The target is an FeS cluster biogenesis domain-containing protein from Bacilli.

Target sequence: MVLKITAAAQEKIQKQMTTDQALLLDLNDGVGPFSKVGFCSLDTDFRLLIVPNDADLKSYTETFDSEMGPIHYKAYTADYFDGHEVLDLDEKRQVLTLVNNSGVVDNRVPIIVFDHEKITE

Starting nanobody (VHH), numbered sequentially along the chain: QLQLVESGGGLVQAGGSLRLSCTASGRALLMGWFRQGPGKEREFVALISVKRGSTYYADSVKGRFTISRDNAKNTLYLQMNSLKSEDTAVYYCAAPGLDYSLGRVRRYWGKGTRVTVSS

Co-folded model of the target and the binder:
């Protein structure tokens, strides 16, 4: 499955990255090691996660192909996708958006950086 | 707006069983159970993918709890077996719903049902 990432979105993400990191498109639903960190919100949203390359991805078993390499996701979250996903940047708000041919999937996709200290199991 | 109504909580002896129900007012792609014990943060218990039927459990309940769904009744269940005192909590039904009119995935919560496990 392909995730299009616009040039503006790529630039925004790259500013938060260092070397040896992986990218995840995560639905903050409580499943998986990265969906538990900071889990106290009553809201659910999609998040773009930047995690260490050597982290155990557990439930993030599927990948999109993208301009930034593989983007990992949990298989069942594909039920929210139509196969035409685009990760774009809202230039005015400076926040990522996730859209597809059906509409706006999430108008606010925060970028969250994990290091080994923030990962809990 | 999606409304979720839990039922089936109560007082139960350690080692006993209890079945929770959650009726949803609309469609959801994922449905799950969370719980909040005394002095603790709300924590994940179980999740089911409605379309795929796949199930996911927190390690602390795996093998003892079973999540299931009746599609015709739009009702989520949590069968809790071999209950322990540490399972004492308010149990919440939750569902992330996609709302294209808001451009967001939004999590909806029930009001909760209390489960007390006594020794």
């Amino acid at each position: 499955m392909v995730l299009k990432i616009t040039a503006a979105a790529q630039e925004k993400i790259q500013k938060q990255m260092t070397t040896d990191q992986a990218l995840l498109l995560d639905l903050n639903d409580g499943v998986g090691p990265f969906s538990k960190v900071g889990f106290c919100s009553l809201d659910t949203d999609f998040r773009l996660l930047i995690v260490p390359n050597d982290a155990d991805l557990k439930s993030y078993t599927e990948t999109f192909d993208s301009e930034m390499g593989p983007i990992h996701y949990k298989a069942y979250t594909a039920d929210y996708f139509d196969g035409h996903e685009v990760l774009d940047l809202d230039e005015k708000r400076q926040v990522l958006t996730l859209v597809n041919n059906s509409g706006v999937v999430d108008n606010r996709v925060p970028i969250i950086v994990f290091d080994h200290e923030k990962i809990t199991e | 707006q999606l409304q979720l109504v839990e039922s089936g909580g109560g007082l139960v002896q350690a080692g006993g069983s209890l079945r929770l129900s959650c009726t949803a007012s609309g469609r959801a792609l994922l449905m799950g159970w969370f719980r909040q014990g005394p002095g603790k943060e709300r924590e994940f218990v179980a999740l089911i993918s409605v379309k795929r039927g796949s199930t996911y459990y927190a390690d602390s309940v795996k093998g003892r709890f079973t999540i299931s769904r009746d599609n015709a009744k739009n009702t989520l269940y949590l069968q809790m077996n071999s209950l322990k005192s540490e399972d004492t909590a308010v149990y919440y039904c939750a569902a992330p719903g996609l709302d294209y009119s808001l451009g967001r995935v939004r999590r909806y919560w029930g009001k909760g049902t209390r489960v007390t496990v006594s020794s």

Every structure and every statement about binding here comes from computation, not from experiment.

The first design makes two substitutions in the starting binder, L98M and R104K. In this parent, Leu98 rests against target Tyr80 and Val105, and Arg104 forms a salt bridge with target Asp45. Given both substitutions, the binder will likely bind far worse. No reliable bound arrangement emerges, so there are no new contacts to examine. Methionine stays hydrophobic and lysine stays positive, which suggests that side-chain shape matters, but either could be responsible.

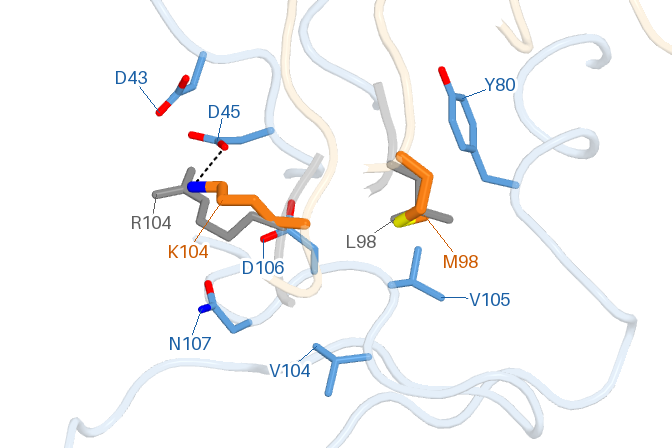
L98M and R104K near target Asp45, Tyr80 and Val105, with old side chains in gray, new ones in orange and target residues in blue. Here and below, any dashes link polar atoms that lie close in one sampled model; a bond that most other predictions lack is treated as absent in the text.

The starting binder is next altered by K51R, at a lysine that lies against target Asp79. Its predicted grip is thereby loosened. Arg51 only grazes Asp79, so keeping the positive charge does not preserve the contact, perhaps because the broader guanidinium group fits less well there.

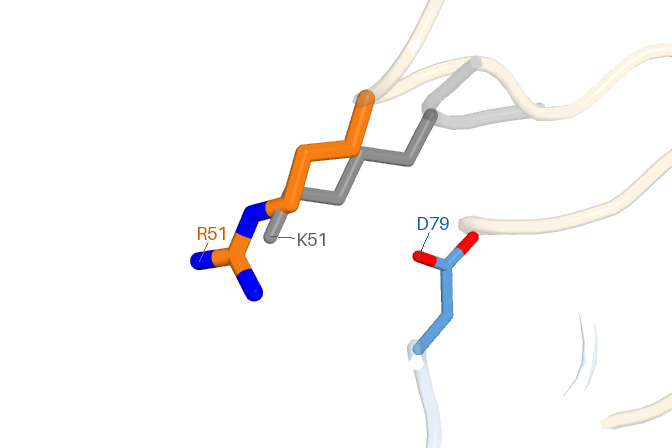
K51R beside target Asp79.

Y56T and Y100H replace two binder tyrosines: Tyr56, which touches target Val31 and Tyr76, and Tyr100, which lies along target Ser102 through Val105. Introducing them gives a large decline in predicted binding. The variant cannot be placed on the target with confidence. Both replacements are smaller and may offer too little packing surface, though their effects cannot be separated.

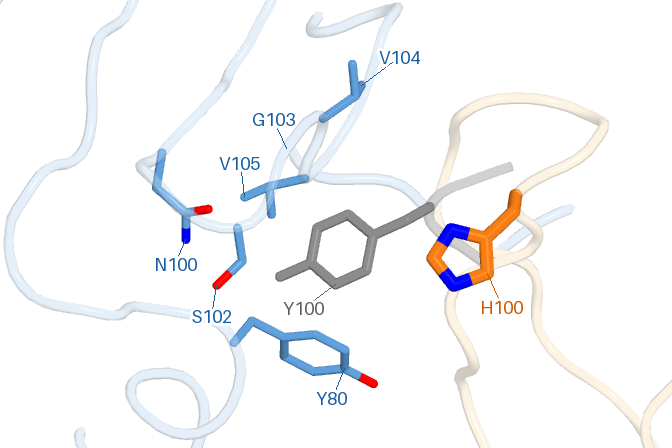
Y100H with target Ser102, Gly103, Val104 and Val105.

L30I changes a binder leucine that contacts the helical target residues Tyr76 and Tyr80. This design is probably indistinguishable from the parent in modelled binding. Ile30 reaches the same tyrosines, although binder Leu29 loses target Tyr80 and binder Tyr100 loses target Val105. The aromatic patch appears to accept either aliphatic isomer, and the parent is retained.

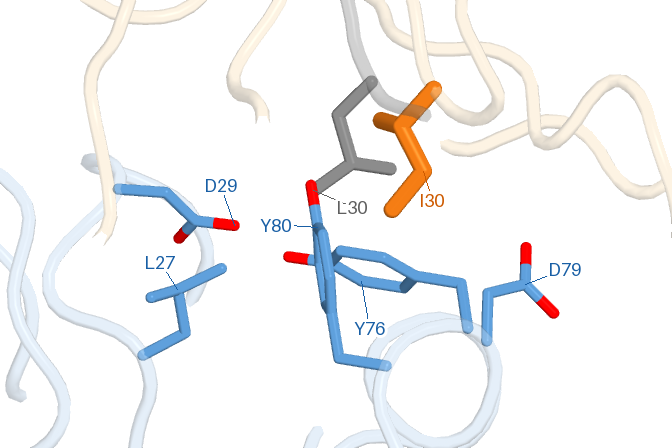
L30I with target Tyr76 and Tyr80.

V105A shortens binder Val105, which sits against target Leu27, Thr44 and Phe46. The predicted interaction between the target and this variant suffers greatly. No dependable complex is obtained. Alanine probably has too little hydrocarbon to cover this largely nonpolar patch, and here the loss can be traced to a single position.

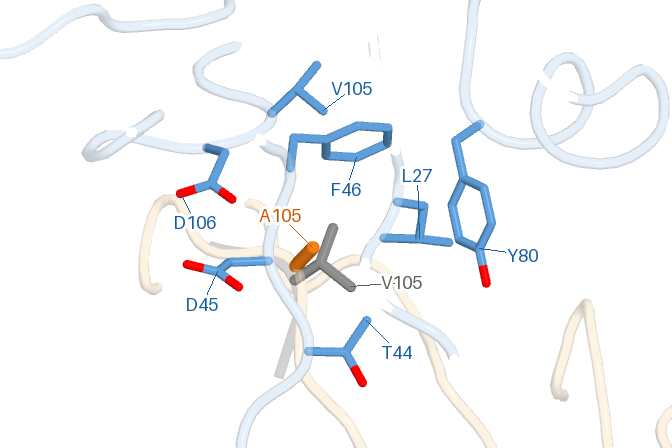
V105A with target Leu27, Thr44 and Phe46.

G103N adds a side chain to binder Gly103, whose backbone hydrogen bonds to that of target Asn107. With this substitution, the binder is expected to bind much as before. Asn103 keeps the bond and touches target Val104 and Asn107. Other contacts shift: binder Arg104 gains target Asp106, for example, while binder Leu98 loses target Tyr80 and binder Tyr100 loses target Ser102 and Gly103. The gains and losses may cancel, and G103N is not kept.

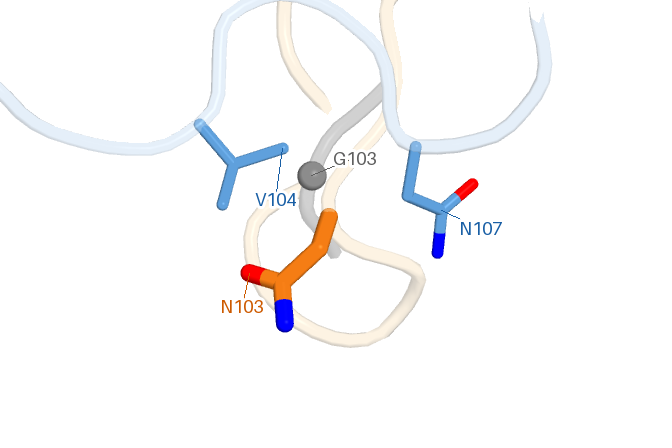
G103N with target Val104 and Asn107.

The binder is altered by S49Y, at a serine that hydrogen bonds to target Asp79. Its modelled hold on the target becomes much weaker. The variant has no trustworthy bound position, so the cause is uncertain, but a phenol ring may be too bulky for the space that serine occupies.

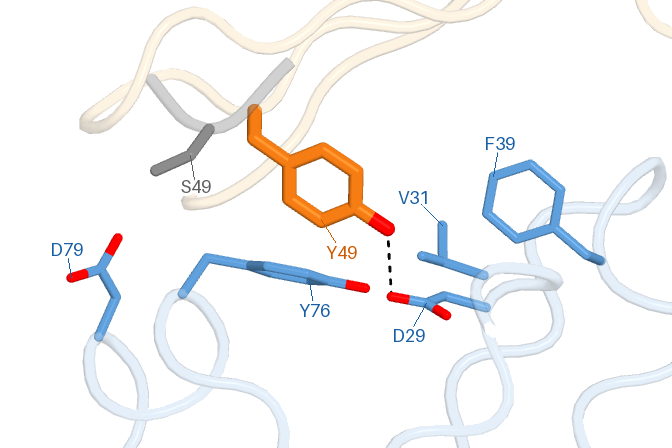
S49Y with target Asp29, Tyr76 and Asp79.

P96D and L98I come together. Binder Pro96 touches target Thr44 and hydrogen bonds through its backbone to target Tyr80, while binder Leu98 contacts target Tyr80 and Val105. Introducing the pair yields an improvement in predicted binding, and this design becomes the parent. Ile98 keeps the leucine's partners, whereas Asp96 only brushes target Asp29, Thr44 and Tyr80.

The gains lie elsewhere. Binder Arg104 adds a salt bridge to target Asp106 and a hydrogen bond to the backbone of target Leu42, and binder Arg106 bonds to target Ser41. Against this, binder Tyr100 loses target Val105 and binder Arg107 loses its bond to target Thr44. The loop may settle in a way that better presents its arginines, but neither substitution can be credited alone.

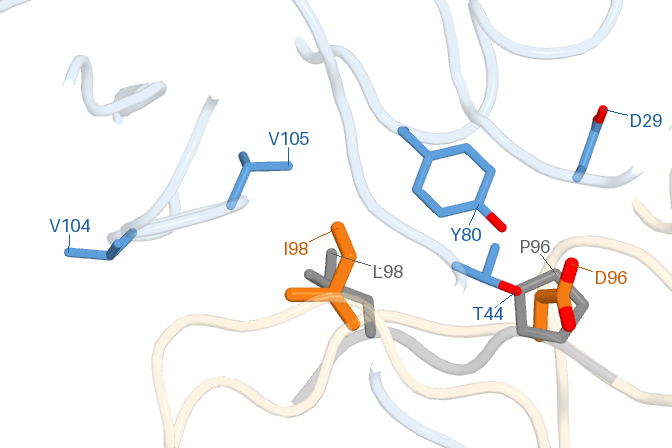
P96D and L98I with target Asp29, Thr44, Tyr80 and Val105.

S49Y is now made in the new parent, where Ser49 only lightly touches target Tyr76 and Asp79. Binding is predicted to be far looser than the parent's. Tyr49 hydrogen bonds to target Asp29 and meets target Tyr76 and Thr77, but binder Leu30 loses target Tyr76 and Tyr80, and binder Phe34 loses target Val37. The ring seems to make its own contacts at the expense of existing hydrophobic packing.

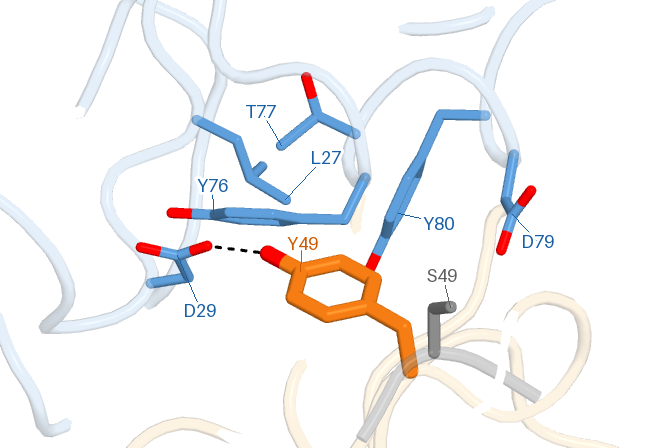
S49Y with target Asp29, Tyr76, Thr77 and Tyr80.

L102D places a carboxylate at binder Leu102, whose backbone hydrogen bonds to target Asn107. The computed interaction suffers severely. No convincing complex results, and a backbone contact does not by itself explain such sensitivity to the side chain. Aspartate might disturb the loop's shape or be repelled by acidic target residues such as Asp106.

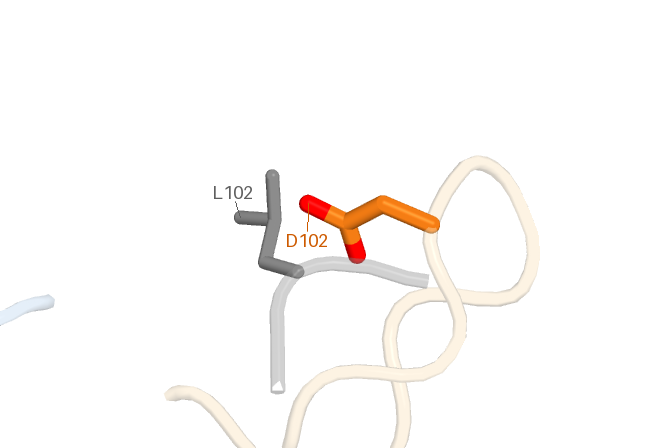
L102D, with the variant laid onto the parent's pose and no target residue close enough to be drawn.

K51Y and R107Y exchange two basic binder residues for tyrosine. Lys51 touches target Asp79, while Arg107 lies against target Asp29, bonds to its backbone and pairs backbone to backbone with target Ser41. If given both, the binder is expected to bind far worse. Tyr51 still meets Asp79, but Tyr107 engages target Asp45 and the backbone of target Asn28 instead, and binder Val105 loses target Leu27. Removing positive charge opposite an acidic surface is a plausible cause, with each substitution's share unknown.

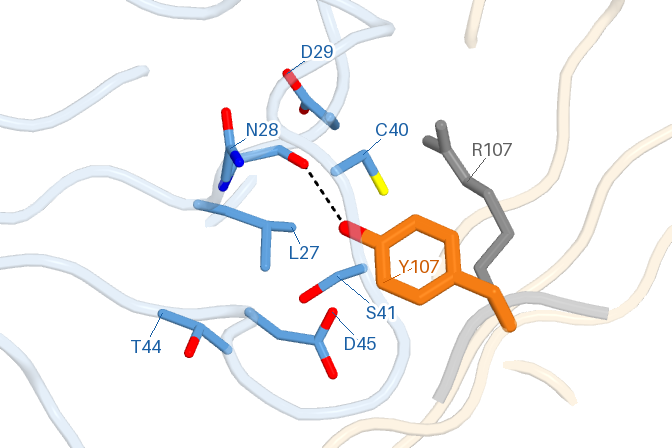
R107Y with target Asn28, Asp29, Ser41 and Asp45.

The binder is altered by S54T, at a serine with no consistent target contact. Its predicted grip is thereby tightened, and S54T is carried forward. Thr54 settles against Ala75 and Tyr76 in a helical part of the target, probably because its added methyl group reaches their nonpolar surface. Binder Arg52 also gains a backbone hydrogen bond to target Asp79, and binder Asp59 a salt bridge with target Lys58, while binder Arg104 gives up its bond to target Leu42.

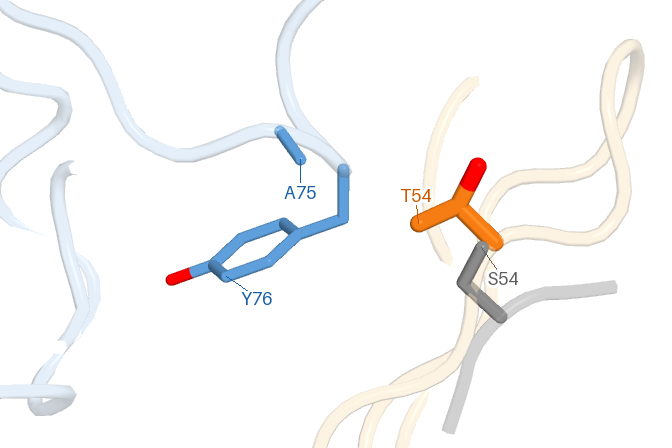
S54T with target Ala75 and Tyr76.

T54D replaces that same threonine, now resting on target Ala75 and Tyr76. Introducing it brings a decline in computed binding. Asp54 makes only glancing contact with Tyr76, and the salt bridges from binder Arg52 and Asp59 to target Asp79 and Lys58, respectively, disappear. A carboxylate is costly to pull out of water and likely suits this nonpolar spot poorly.

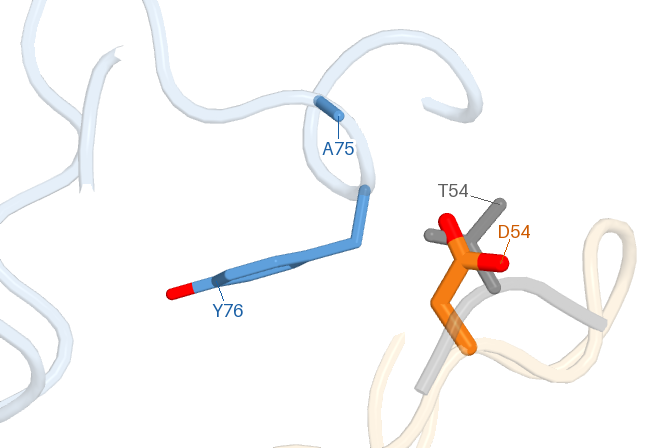
T54D with target Ala75 and Tyr76.

S49G is combined with T54D. In the parent, Ser49 touches target Tyr76, and Thr54 touches target Ala75 and Tyr76. The modelled binding is probably looser than the parent's. Gly49 scarcely reaches target Asp79, Asp54 only skims the threonine's partners, and binder Arg52 loses its backbone bond to target Asp79. Since T54D is unfavorable alone, it may account for the result, and glycine evidently does not rescue it.

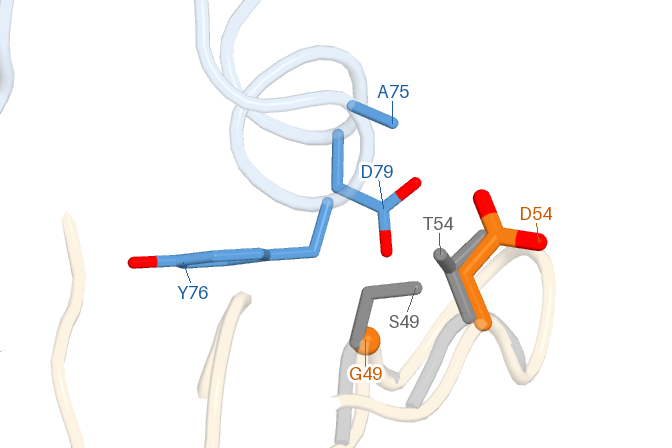
S49G and T54D with target Ala75, Tyr76 and Asp79.

G97D and L102F change binder Gly97, which just reaches target Tyr80, and binder Leu102, with its backbone bond to target Asn107. The predicted interaction is essentially unaffected, and the parent stays. Asp97 finds no lasting partner, while Phe102 preserves the bond. Set beside L102D, this suggests that position 102 accepts another large hydrophobic residue, and that the cost of an added aspartate depends on where it sits.

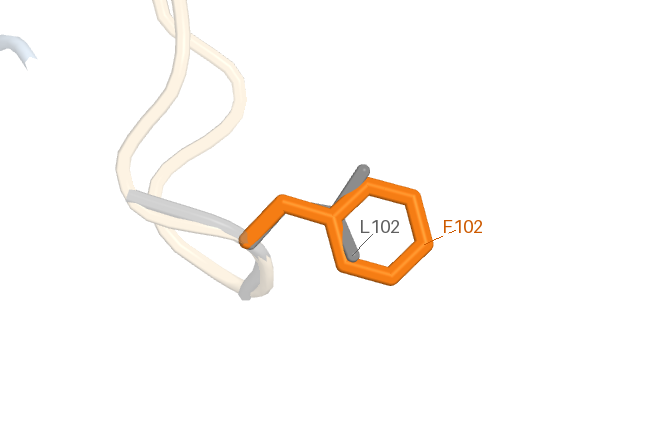
L102F, with no target residue close enough to be drawn.

Y100D and R106F replace binder Tyr100, which covers target Ser102, Gly103 and Val104, and binder Arg106, which bonds to target Ser41 and touches target Leu42. Given these, the binder is predicted to bind worse. It shifts on the target, leaving Asp100 without a steady contact and Phe106 against target Asp29. Binder Phe34 and Arg42 lose target Val37, and binder Ile98 loses target Tyr80. The missing ring, the missing hydrogen bond and the more negative charge could each contribute.

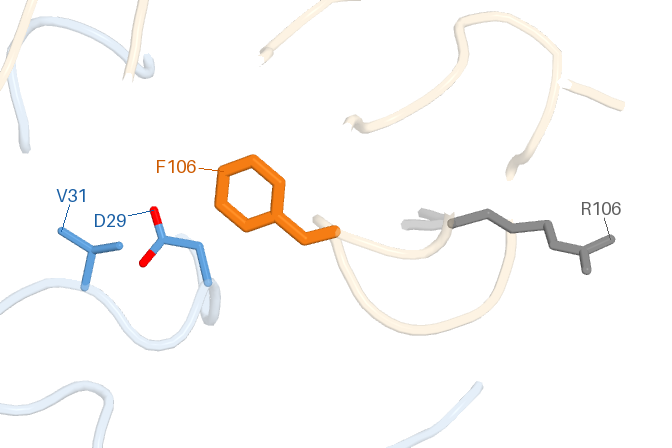
R106F with target Asp29 and Val31, with the parent laid onto the new pose.

The binder is altered by V105P, where valine contacts target Leu27, Thr44, Phe46 and Tyr80. Its computed grip tightens, and this design becomes the parent. Pro105 keeps target Phe46 and trades the other partners for target Asp45 and Asp106, while binder Arg107 gains target Thr44. Unlike alanine, proline retains as many side-chain carbons as valine, and its ring may also hold the loop in a favorable shape.

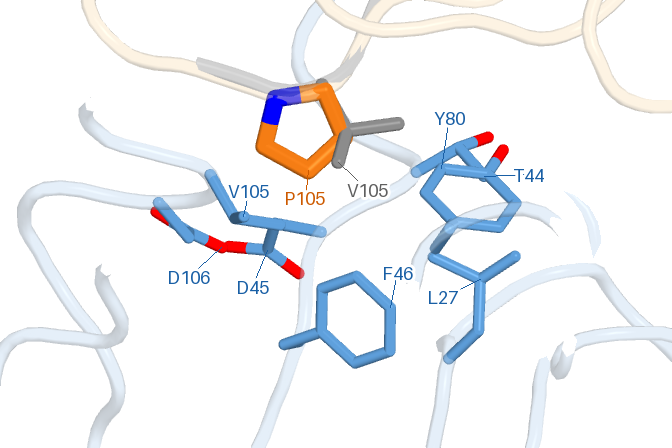
V105P with target Leu27, Asp45, Phe46 and Asp106.

I98R puts a long, charged side chain at binder Ile98, which rests on target Tyr80 and Val105. Introducing it produces no clear shift in predicted binding, and it is not kept. Arg98 retains both partners, presumably through its aliphatic stem, and hydrogen bonds to target Ser102 and the backbone of target Val104. Binder Tyr100, however, loses target Ser102, Gly103 and Val104, so the new bonds may merely compensate for lost packing.

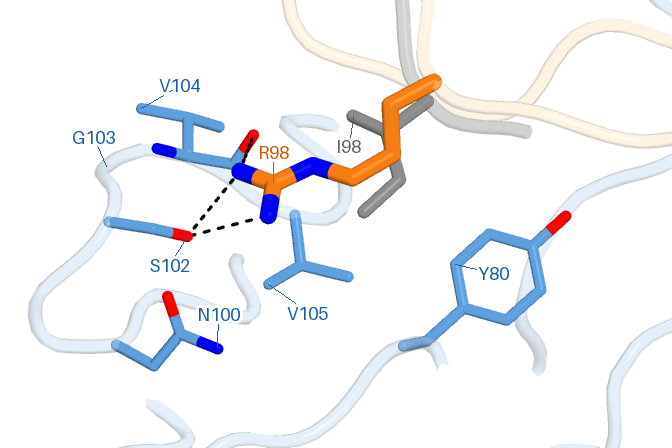
I98R with target Tyr80, Ser102, Val104 and Val105.

The best design overall carries S54T, P96D, L98I and V105P. It is predicted to bind far better than the starting nanobody, and its interface is modelled with confidence.

Final sequence: QLQLVESGGGLVQAGGSLRLSCTASGRALLMGWFRQGPGKEREFVALISVKRGTTYYADSVKGRFTISRDNAKNTLYLQMNSLKSEDTAVYYCAADGIDYSLGRPRRYWGKGTRVTVSS

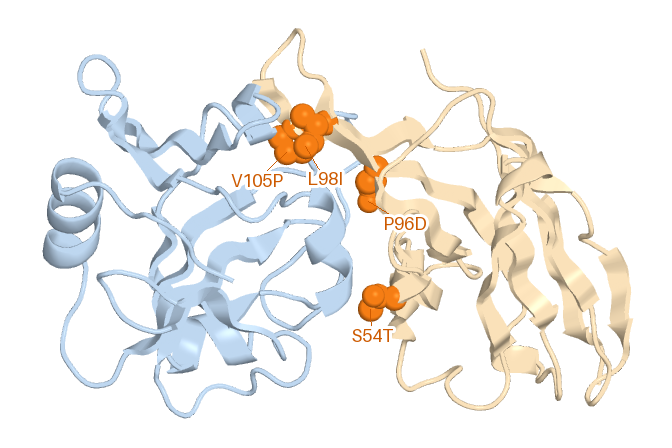
The whole final complex, with the target in pale blue, the binder in pale orange and the side chains that differ from the start as orange spheres.

The predictions favor a binder that covers the target's helical surface from Ala75 to Tyr80 with nonpolar groups. Binder Leu29, Leu30, Leu47, Tyr56 and Ile98 supply these, and position 54 does better with threonine than with serine or aspartate. Isoleucine is tolerated at binder position 30 and arginine at 98. Nearby, binder Arg52 pairs with target Asp79, lysine is preferred to arginine at binder position 51, and position 49 is best left as a small serine.

On the binder's long loop, the predictions favor a compact nonpolar residue at 105 against target Phe46, with proline ahead of valine, and backbone bonds from positions 102 and 103 to target Asn107. Binder Arg104 bridges to target Asp45 and Asp106, while binder Arg106 and Arg107 engage the target loops around Ser41 and Asp29. Binder Asp96 and Ile98 are supported only as a pair.

The binder substitutions to avoid are tyrosine at 49, alanine at 105 and aspartate at 54 or 102. Designs that replace binder Tyr56, Tyr100, Arg104, Arg106 or Arg107 are also predicted to bind worse, although each of those changes comes with a second substitution, so the case for keeping any one of them is less certain.